A tryptophan flanked by two aspartates marked the binding site on the target, a TIGR00156 family protein from Enterobacteriaceae. Mutations in a 114-residue nanobody directed at this site were tried in turn against the baseline, the best design so far. All structures and effects on binding described here were computed, not measured.

Target sequence: MVSSVEQPGYVQGGFTGPAPTQTSVSQAKKQWDDAWVVLEGNIIRQVGHELYEFRDSSGTVYVDIDNKYWMGQTASPADKVHIEGEVDRDWDGIKIDVKNIRVMK

Starting nanobody sequence: QVQLQESGGGLVQAGGSLRLSCAASGSSSRFGYMGWYRQAPGKQREFVAISLRGKTYYAGSVKGRFTISRDNAKNTVYLQMNSLEPEDTAVYYCNVEIDGEDYWGQGTQVTVSA

Backbone model:
């Protein structure tokens, strides 16, 4: 017989292990489609609607940042940004689909 | 080994048209995004156009006048340049991505005279 008495104290959810490891642009460009990547660098220009060029010390990559992910933030090319997202790779190219951006002012 | 062969540059009067071509060859690797950049004397290389993930993108200064297209059977990218202006004078470089790596052509000169 297992007691149904409520156990005191909840175990709160969440992962307490290591945070996702920051990678580089050059490493991100070698990942599989849908791979999650974490990058830190600069958005150096906008080249189209929701498409930007992102740079770190290892290179540049096109990044797609839906307006909703900006969350009211703004960035100049001099602002360091932290981005997280998925590699979007198919026969006609590669970009990063950004799902989180944090401007470091 | 990837090789990029650019052609179609030259001298044209303002208001004229040119069509640039860049044929990519090498191993049987699939070519990814394809695009064009340009560099005028004394200036930094600047973006012109790119075909990427089913969409085309253009620099504001050329939008409406230039059209990028590609022929995947020939691994070739084109830039149709209409209504050319003297400010379009530059060396035009094609750019091809293969497996995350960018490759660049040697460039073709475009000169637009007044």

Residues were numbered sequentially along each chain, without an antibody numbering scheme. In the starting model, the target's Trp91 lay against nanobody Arg30 and Asn72, while the neighbouring Asp92 engaged Arg53 and Gly54 of CDR2. The target's Tyr62, on a strand, met nanobody Tyr33, Tyr37, Ile50 and Leu52. CDR3 reached the target's Ile94 and a helix bearing Lys29 and Lys30.

Trial 1 introduced G100L in CDR3, where the glycine made a backbone hydrogen bond to the target's Lys29. Predicted binding was much weaker, and the variant could not be placed reliably on the target. Leucine may have crowded the site or disfavoured a backbone shape accessible to glycine.

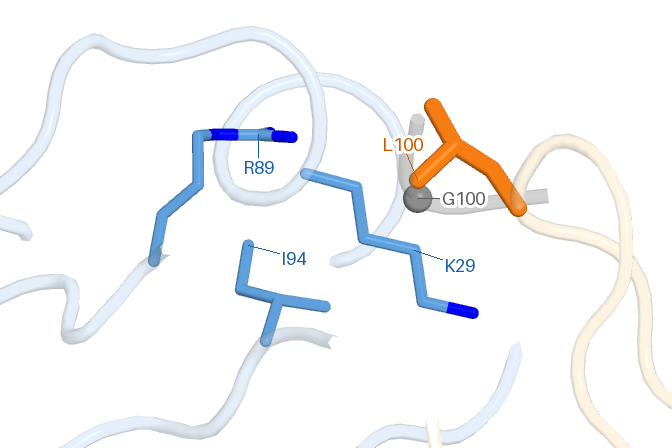
G100L is shown with the old residue in gray, the new side chain in orange and target residues Lys29, Arg89 and Ile94 in blue. Only one of the repeated predictions is pictured each time, with dashes for its possible hydrogen bonds; the text goes by what most predictions agree on, which may be fewer bonds.

Trial 2 combined D99G and E101D in CDR3. Asp99 had only grazed the target's Lys29 and Arg89, and Glu101 had grazed its Lys30. The variant was a better predicted binder and became the baseline. Gly99 formed a backbone hydrogen bond to Lys30, and Asp101 formed a salt bridge with it. A more pliable loop and a shorter acid may have fitted the helix more closely, although their contributions were not separated.

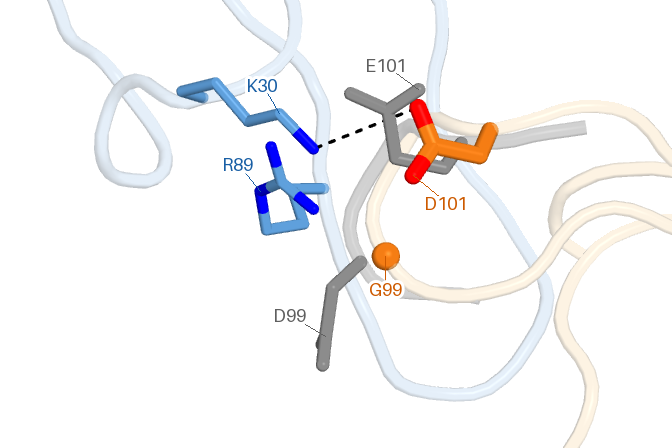
D99G and E101D are shown with target Lys30 and Arg89.

Trial 3 paired R53D with G100Y. Arg53 formed salt bridges with the target's Asp88 and Asp92, lay against Asp90, Gly93 and Lys95, and shared a backbone hydrogen bond with Asp92. Gly100 bonded to target Lys29. The pair was predicted to impair binding severely and gave no dependable complex. Either a negative charge among aspartates or a bulky ring in CDR3 could have been responsible.

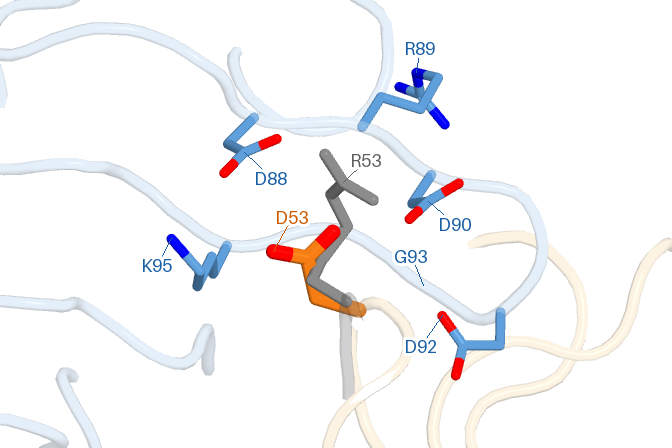
R53D is shown with target Asp88, Asp90, Asp92 and Lys95.

Trial 4 made G32V and Y33N in CDR1. Gly32 lightly touched the target's Trp91, Asp92 and Gly93, while Tyr33 rested against Tyr62 and Gly93. This was a far poorer predicted binder, with an uncertain placement. Valine added bulk beside the target loop and asparagine removed an aromatic surface, so the cause was ambiguous.

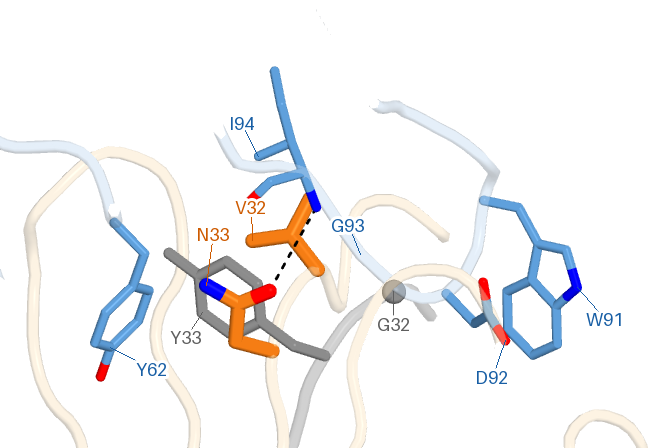
G32V and Y33N are shown with target Tyr62, Trp91, Asp92 and Gly93.

Trial 5 tested G32S alone, at the same glycine bordering the target's Trp91 loop. Predicted binding was far weaker, and no reliable binding mode emerged. Since serine is small, the result suggested that this position had little room for a side chain or needed glycine's backbone freedom.

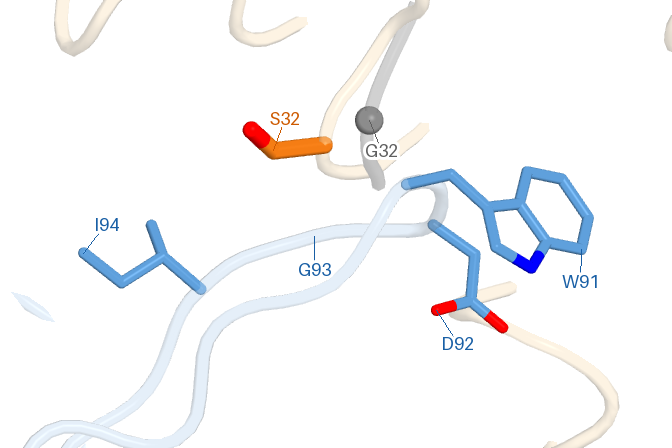
G32S, laid onto the earlier design's pose, is shown with target Trp91, Asp92 and Gly93.

Trial 6 joined G32K, beside the target's Trp91, with G99Q, at the residue whose backbone bonded to target Lys30. Together they were predicted to impair binding greatly, leaving the complex poorly defined. Given the serine result, lysine at position 32 was a plausible cause, despite the acidic target residues nearby. The effect of Gln99 remained unknown.

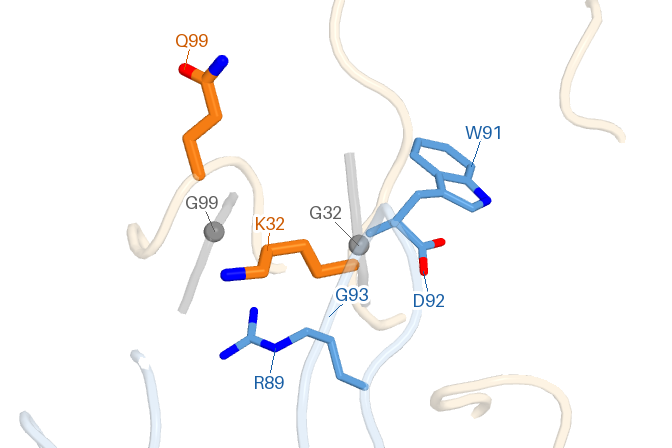
G32K and G99Q are shown with target Arg89, Trp91 and Asp92.

Trial 7 altered CDR3 with E97Q and D101Y. Glu97 lay against the target's Ile94, and Asp101 paired with its Lys30. The variant was a much poorer predicted binder and had no trustworthy orientation. Removing two negative charges may have reduced attraction to the lysine-bearing helix, but the bulk of tyrosine was another possible explanation.

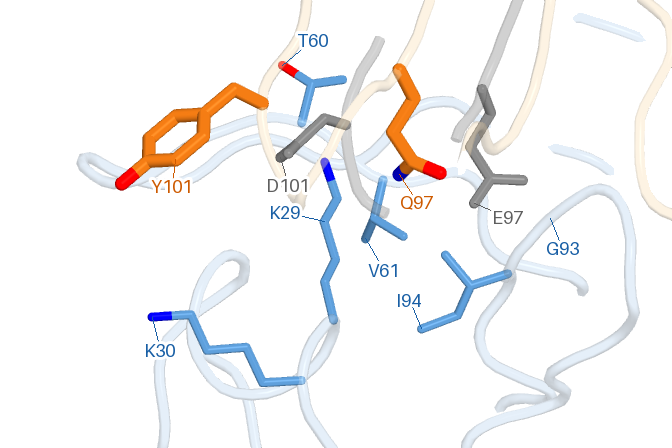
E97Q and D101Y are shown with target Lys29, Lys30 and Ile94.

Trial 8 combined F31M in CDR1 with G54Y in CDR2. Phe31 made marginal contact with the target's Trp91, and the Gly54 backbone hydrogen-bonded to Asp92. Predicted binding was markedly weaker, without a credible model of the complex. Tyrosine might have distorted the loop holding Asp92, or methionine might have unsettled CDR1.

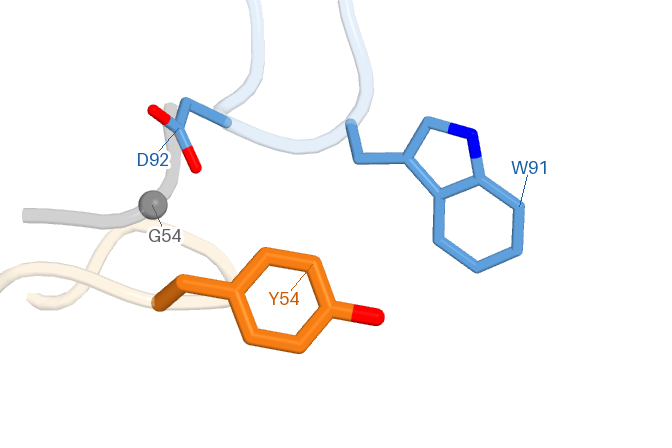
G54Y is shown with target Trp91 and Asp92.

Trial 9 brought together F31K and E97D, replacing the ring at the edge of target Trp91 and shortening the acid against target Ile94. The result was a far poorer predicted binder whose position could not be established. The old contacts offered little explanation, though Phe31 may have supported the shape of its own loop.

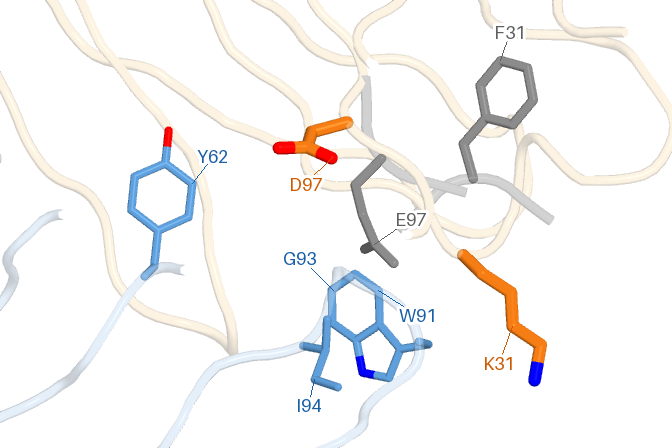
F31K and E97D are shown with target Tyr62, Trp91 and Ile94.

Trial 10 introduced L52M and G100D. Leu52 of CDR2 nestled against the target's Leu51, Tyr62, Gly93 and Lys95, while Gly100 bonded to Lys29. The mutations were predicted to impair binding sharply, and no convincing complex formed. An aspartate near Lys29 looked complementary in charge, but any benefit could have been outweighed by losing the glycine or the leucine.

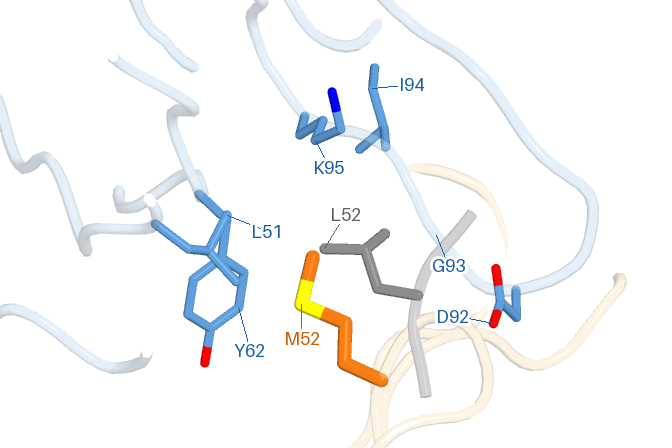
L52M is shown with target Leu51, Tyr62, Gly93 and Lys95.

Trial 11 isolated L52M, at the leucine facing target Leu51 and Tyr62. Predicted binding was again far weaker, with no reliable placement, so this mutation was enough to account for the previous result. Methionine is also hydrophobic but is longer and unbranched, which suggested that this patch depended on leucine's particular shape.

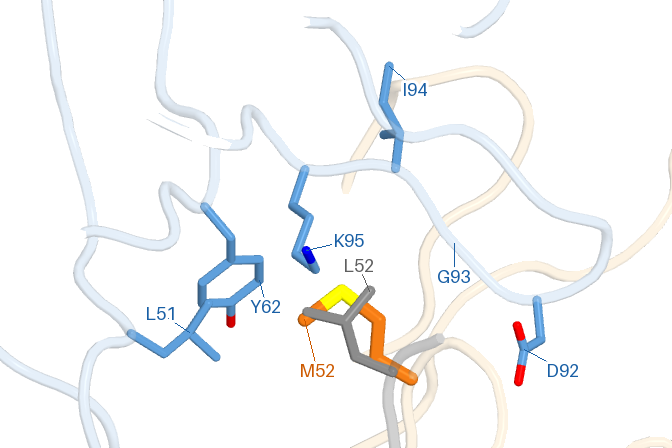
The single mutation L52M is shown with target Leu51, Tyr62, Gly93 and Lys95.

Trial 12 paired G32Q, next to the target's Trp91 loop, with I50V, which trimmed a CDR2 side chain touching target Tyr62. The variant was a much poorer predicted binder and could not be positioned with confidence. Loss of Gly32 was a likely cause, leaving the effect of valine unresolved.

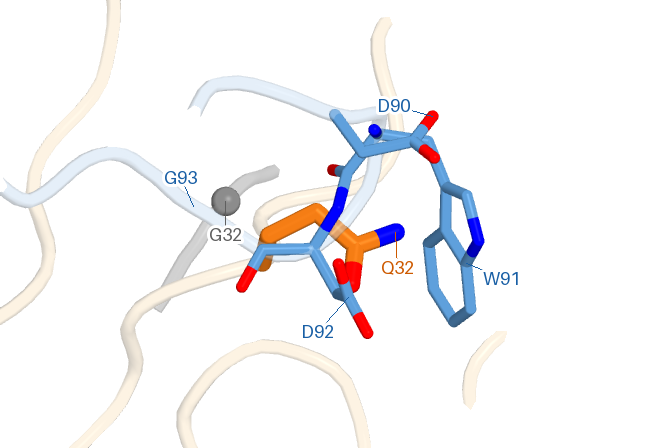
G32Q, laid onto the earlier design's pose, is shown with target Trp91, Asp92 and Gly93.

Trial 13 made G99S, where the backbone hydrogen-bonded to the target's Lys30. Predicted binding was essentially unchanged, and the baseline retained glycine. Serine preserved that bond, and a hydrogen bond involving backbone appeared between the nanobody's Arg45 and the target's own Arg45. Position 99 apparently tolerated a small side chain because its contact ran through the main chain.

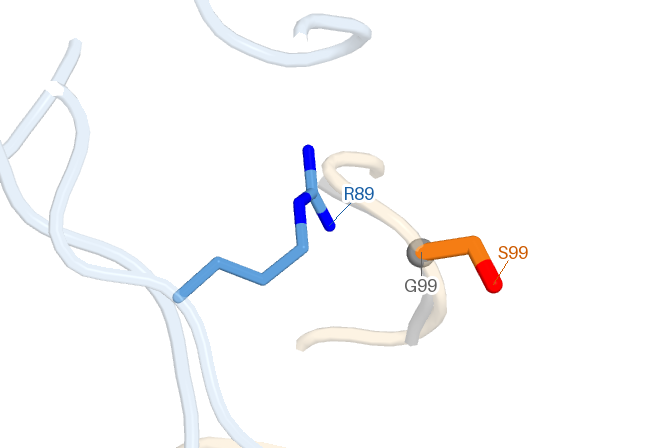
G99S is shown with target Arg89.

Trial 14 tested R53D alone, replacing the arginine that bridged the target's Asp88 and Asp92. It was predicted to impair binding severely, and the complex was again undefined. The mutation probably exchanged attraction for repulsion and removed the long side chain that lay along the target loop. It was sufficient to explain trial 3, which therefore said little about Tyr100.

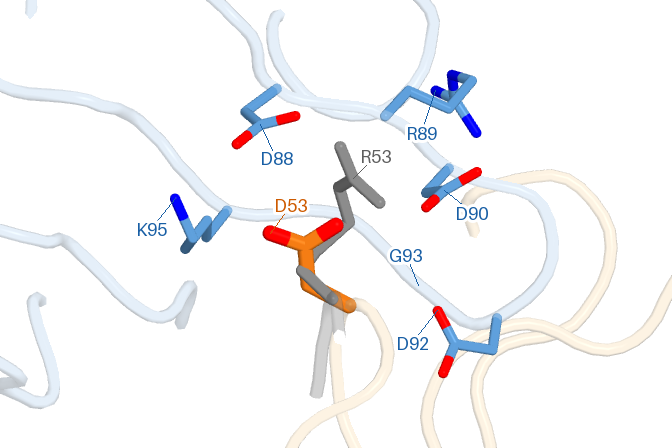
The single mutation R53D is shown with target Asp88, Asp90, Asp92 and Lys95.

Trial 15 introduced I50L at the isoleucine resting against the target's Tyr62. Predicted binding was stronger, and the mutation was carried into the baseline. Leucine kept the Tyr62 contact, while nanobody Tyr37, in the framework, gained a packing contact with target Glu53. Moving the branch point away from the backbone may have let this face settle more snugly against the target's strands.

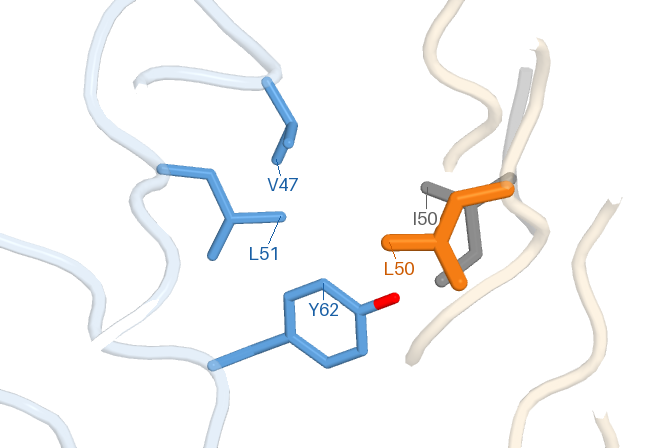
I50L is shown with target Val47, Leu51 and Tyr62.

Trial 16 applied G32S to the updated baseline, where Gly32 still skirted the target's Trp91, Asp92 and Gly93. The variant was a far poorer predicted binder, lacking a dependable binding mode. Leu50 had evidently not relieved the constraint seen in trial 5.

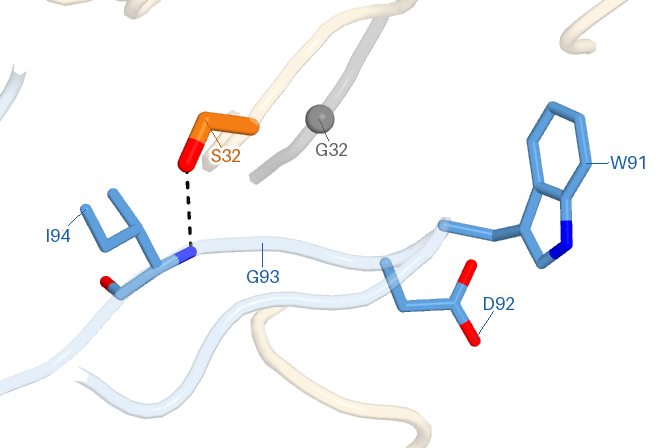
G32S is shown with target Trp91, Asp92, Gly93 and Ile94.

Trial 17 combined E97D and D102S in CDR3. Glu97 contacted the target's Ile94, and Asp102 formed a salt bridge with its Lys29. Predicted binding was much weaker. Asp97 took over the pairing with Lys29, Ser102 made no consistent contact, and nanobody Gly32 gained a backbone hydrogen bond with Ile94. Nanobody Tyr33, however, lost its hydrogen bond to Lys29 and its packing against Gly93 and Ile94. The substitute salt bridge seemed to come at the cost of a wider rearrangement, which could not be assigned to either mutation alone.

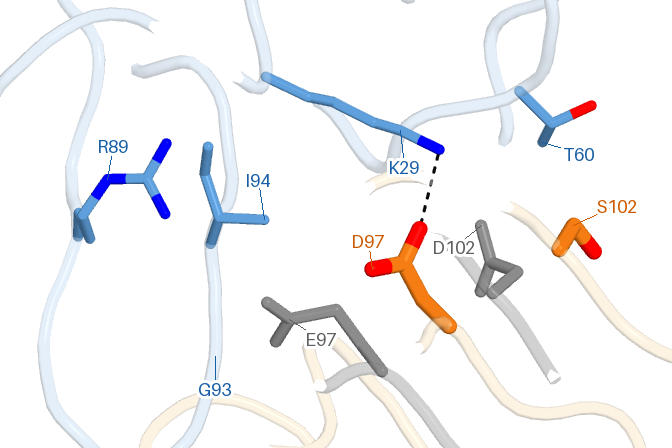
E97D and D102S are shown with target Lys29, Arg89 and Ile94.

Trial 18 made G32R and Y58L. Gly32 bordered the target's Trp91 loop, and Tyr58 of CDR2 brushed target Val47. The pair was predicted to impair binding greatly and yielded no credible placement. This matched every other replacement of Gly32, suggesting that a positive charge could not offset the loss of glycine. The contribution of Leu58 was not determined.

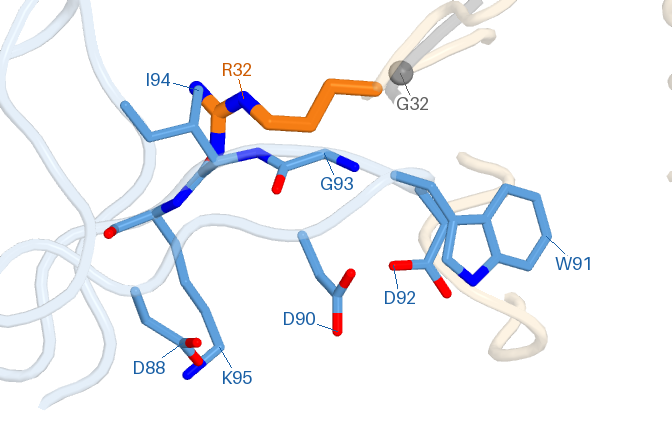
G32R, laid onto the earlier design's pose, is shown with target Asp88, Asp90, Trp91 and Asp92.

Trial 19 introduced D101T at the aspartate paired with the target's Lys30. Predicted binding stayed about the same, and the baseline was kept. Threonine made no persistent target contact, so the salt bridge appeared to contribute little, perhaps because water competed for both charges. This hinted that position 99 had mattered more in trial 2, although D99G was never tested alone.

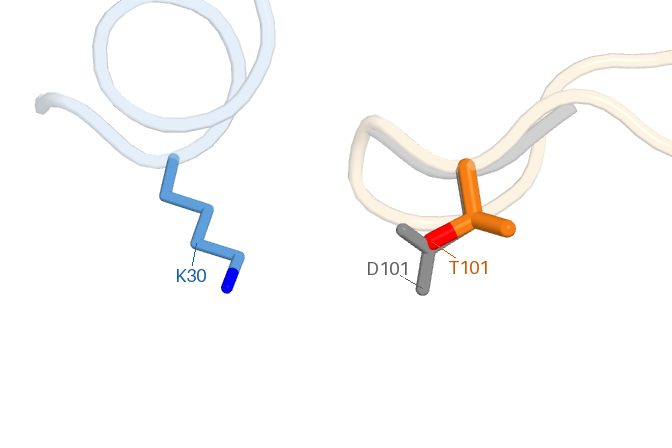
D101T is shown with target Lys30.

The best design overall was the baseline established in trial 15, carrying I50L, D99G and E101D. It was a far better predicted binder than the starting nanobody, and its interface was modelled with confidence.

Final nanobody sequence: QVQLQESGGGLVQAGGSLRLSCAASGSSSRFGYMGWYRQAPGKQREFVALSLRGKTYYAGSVKGRFTISRDNAKNTVYLQMNSLEPEDTAVYYCNVEIGGDDYWGQGTQVTVSA

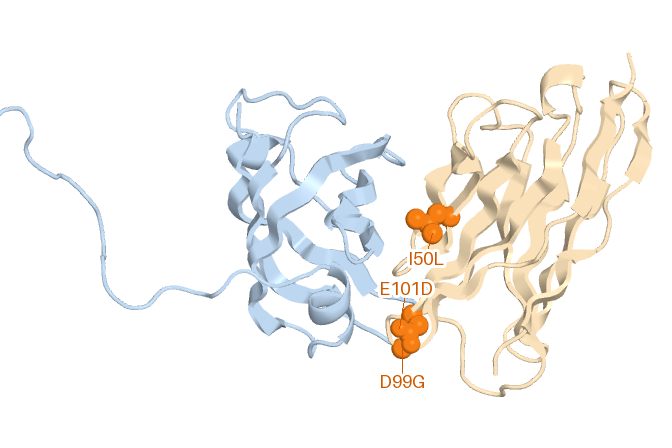
The whole final complex is shown with the target in pale blue, the nanobody in pale orange and the side chains that differ from the start as orange spheres.

Overall, the predictions favoured a binder that met the target's Asp88 and Asp92 with arginine at position 53, and its Leu51 and Tyr62 patch with leucines at positions 50 and 52. They favoured glycine at position 32, beside the Trp91 loop, and at position 100, near Lys29. Nanobody Tyr33, Gly54, Glu97 and Asp102 also carried the modelled interface and appeared worth retaining, though they were changed only in pairs. Near the target's Lys30 there was more latitude, with glycine or serine accepted at position 99 and aspartate or threonine at 101. The changes to avoid, according to the predictions, were an acid at position 53, methionine at 52, bulk at 100 and even a small side chain at 32.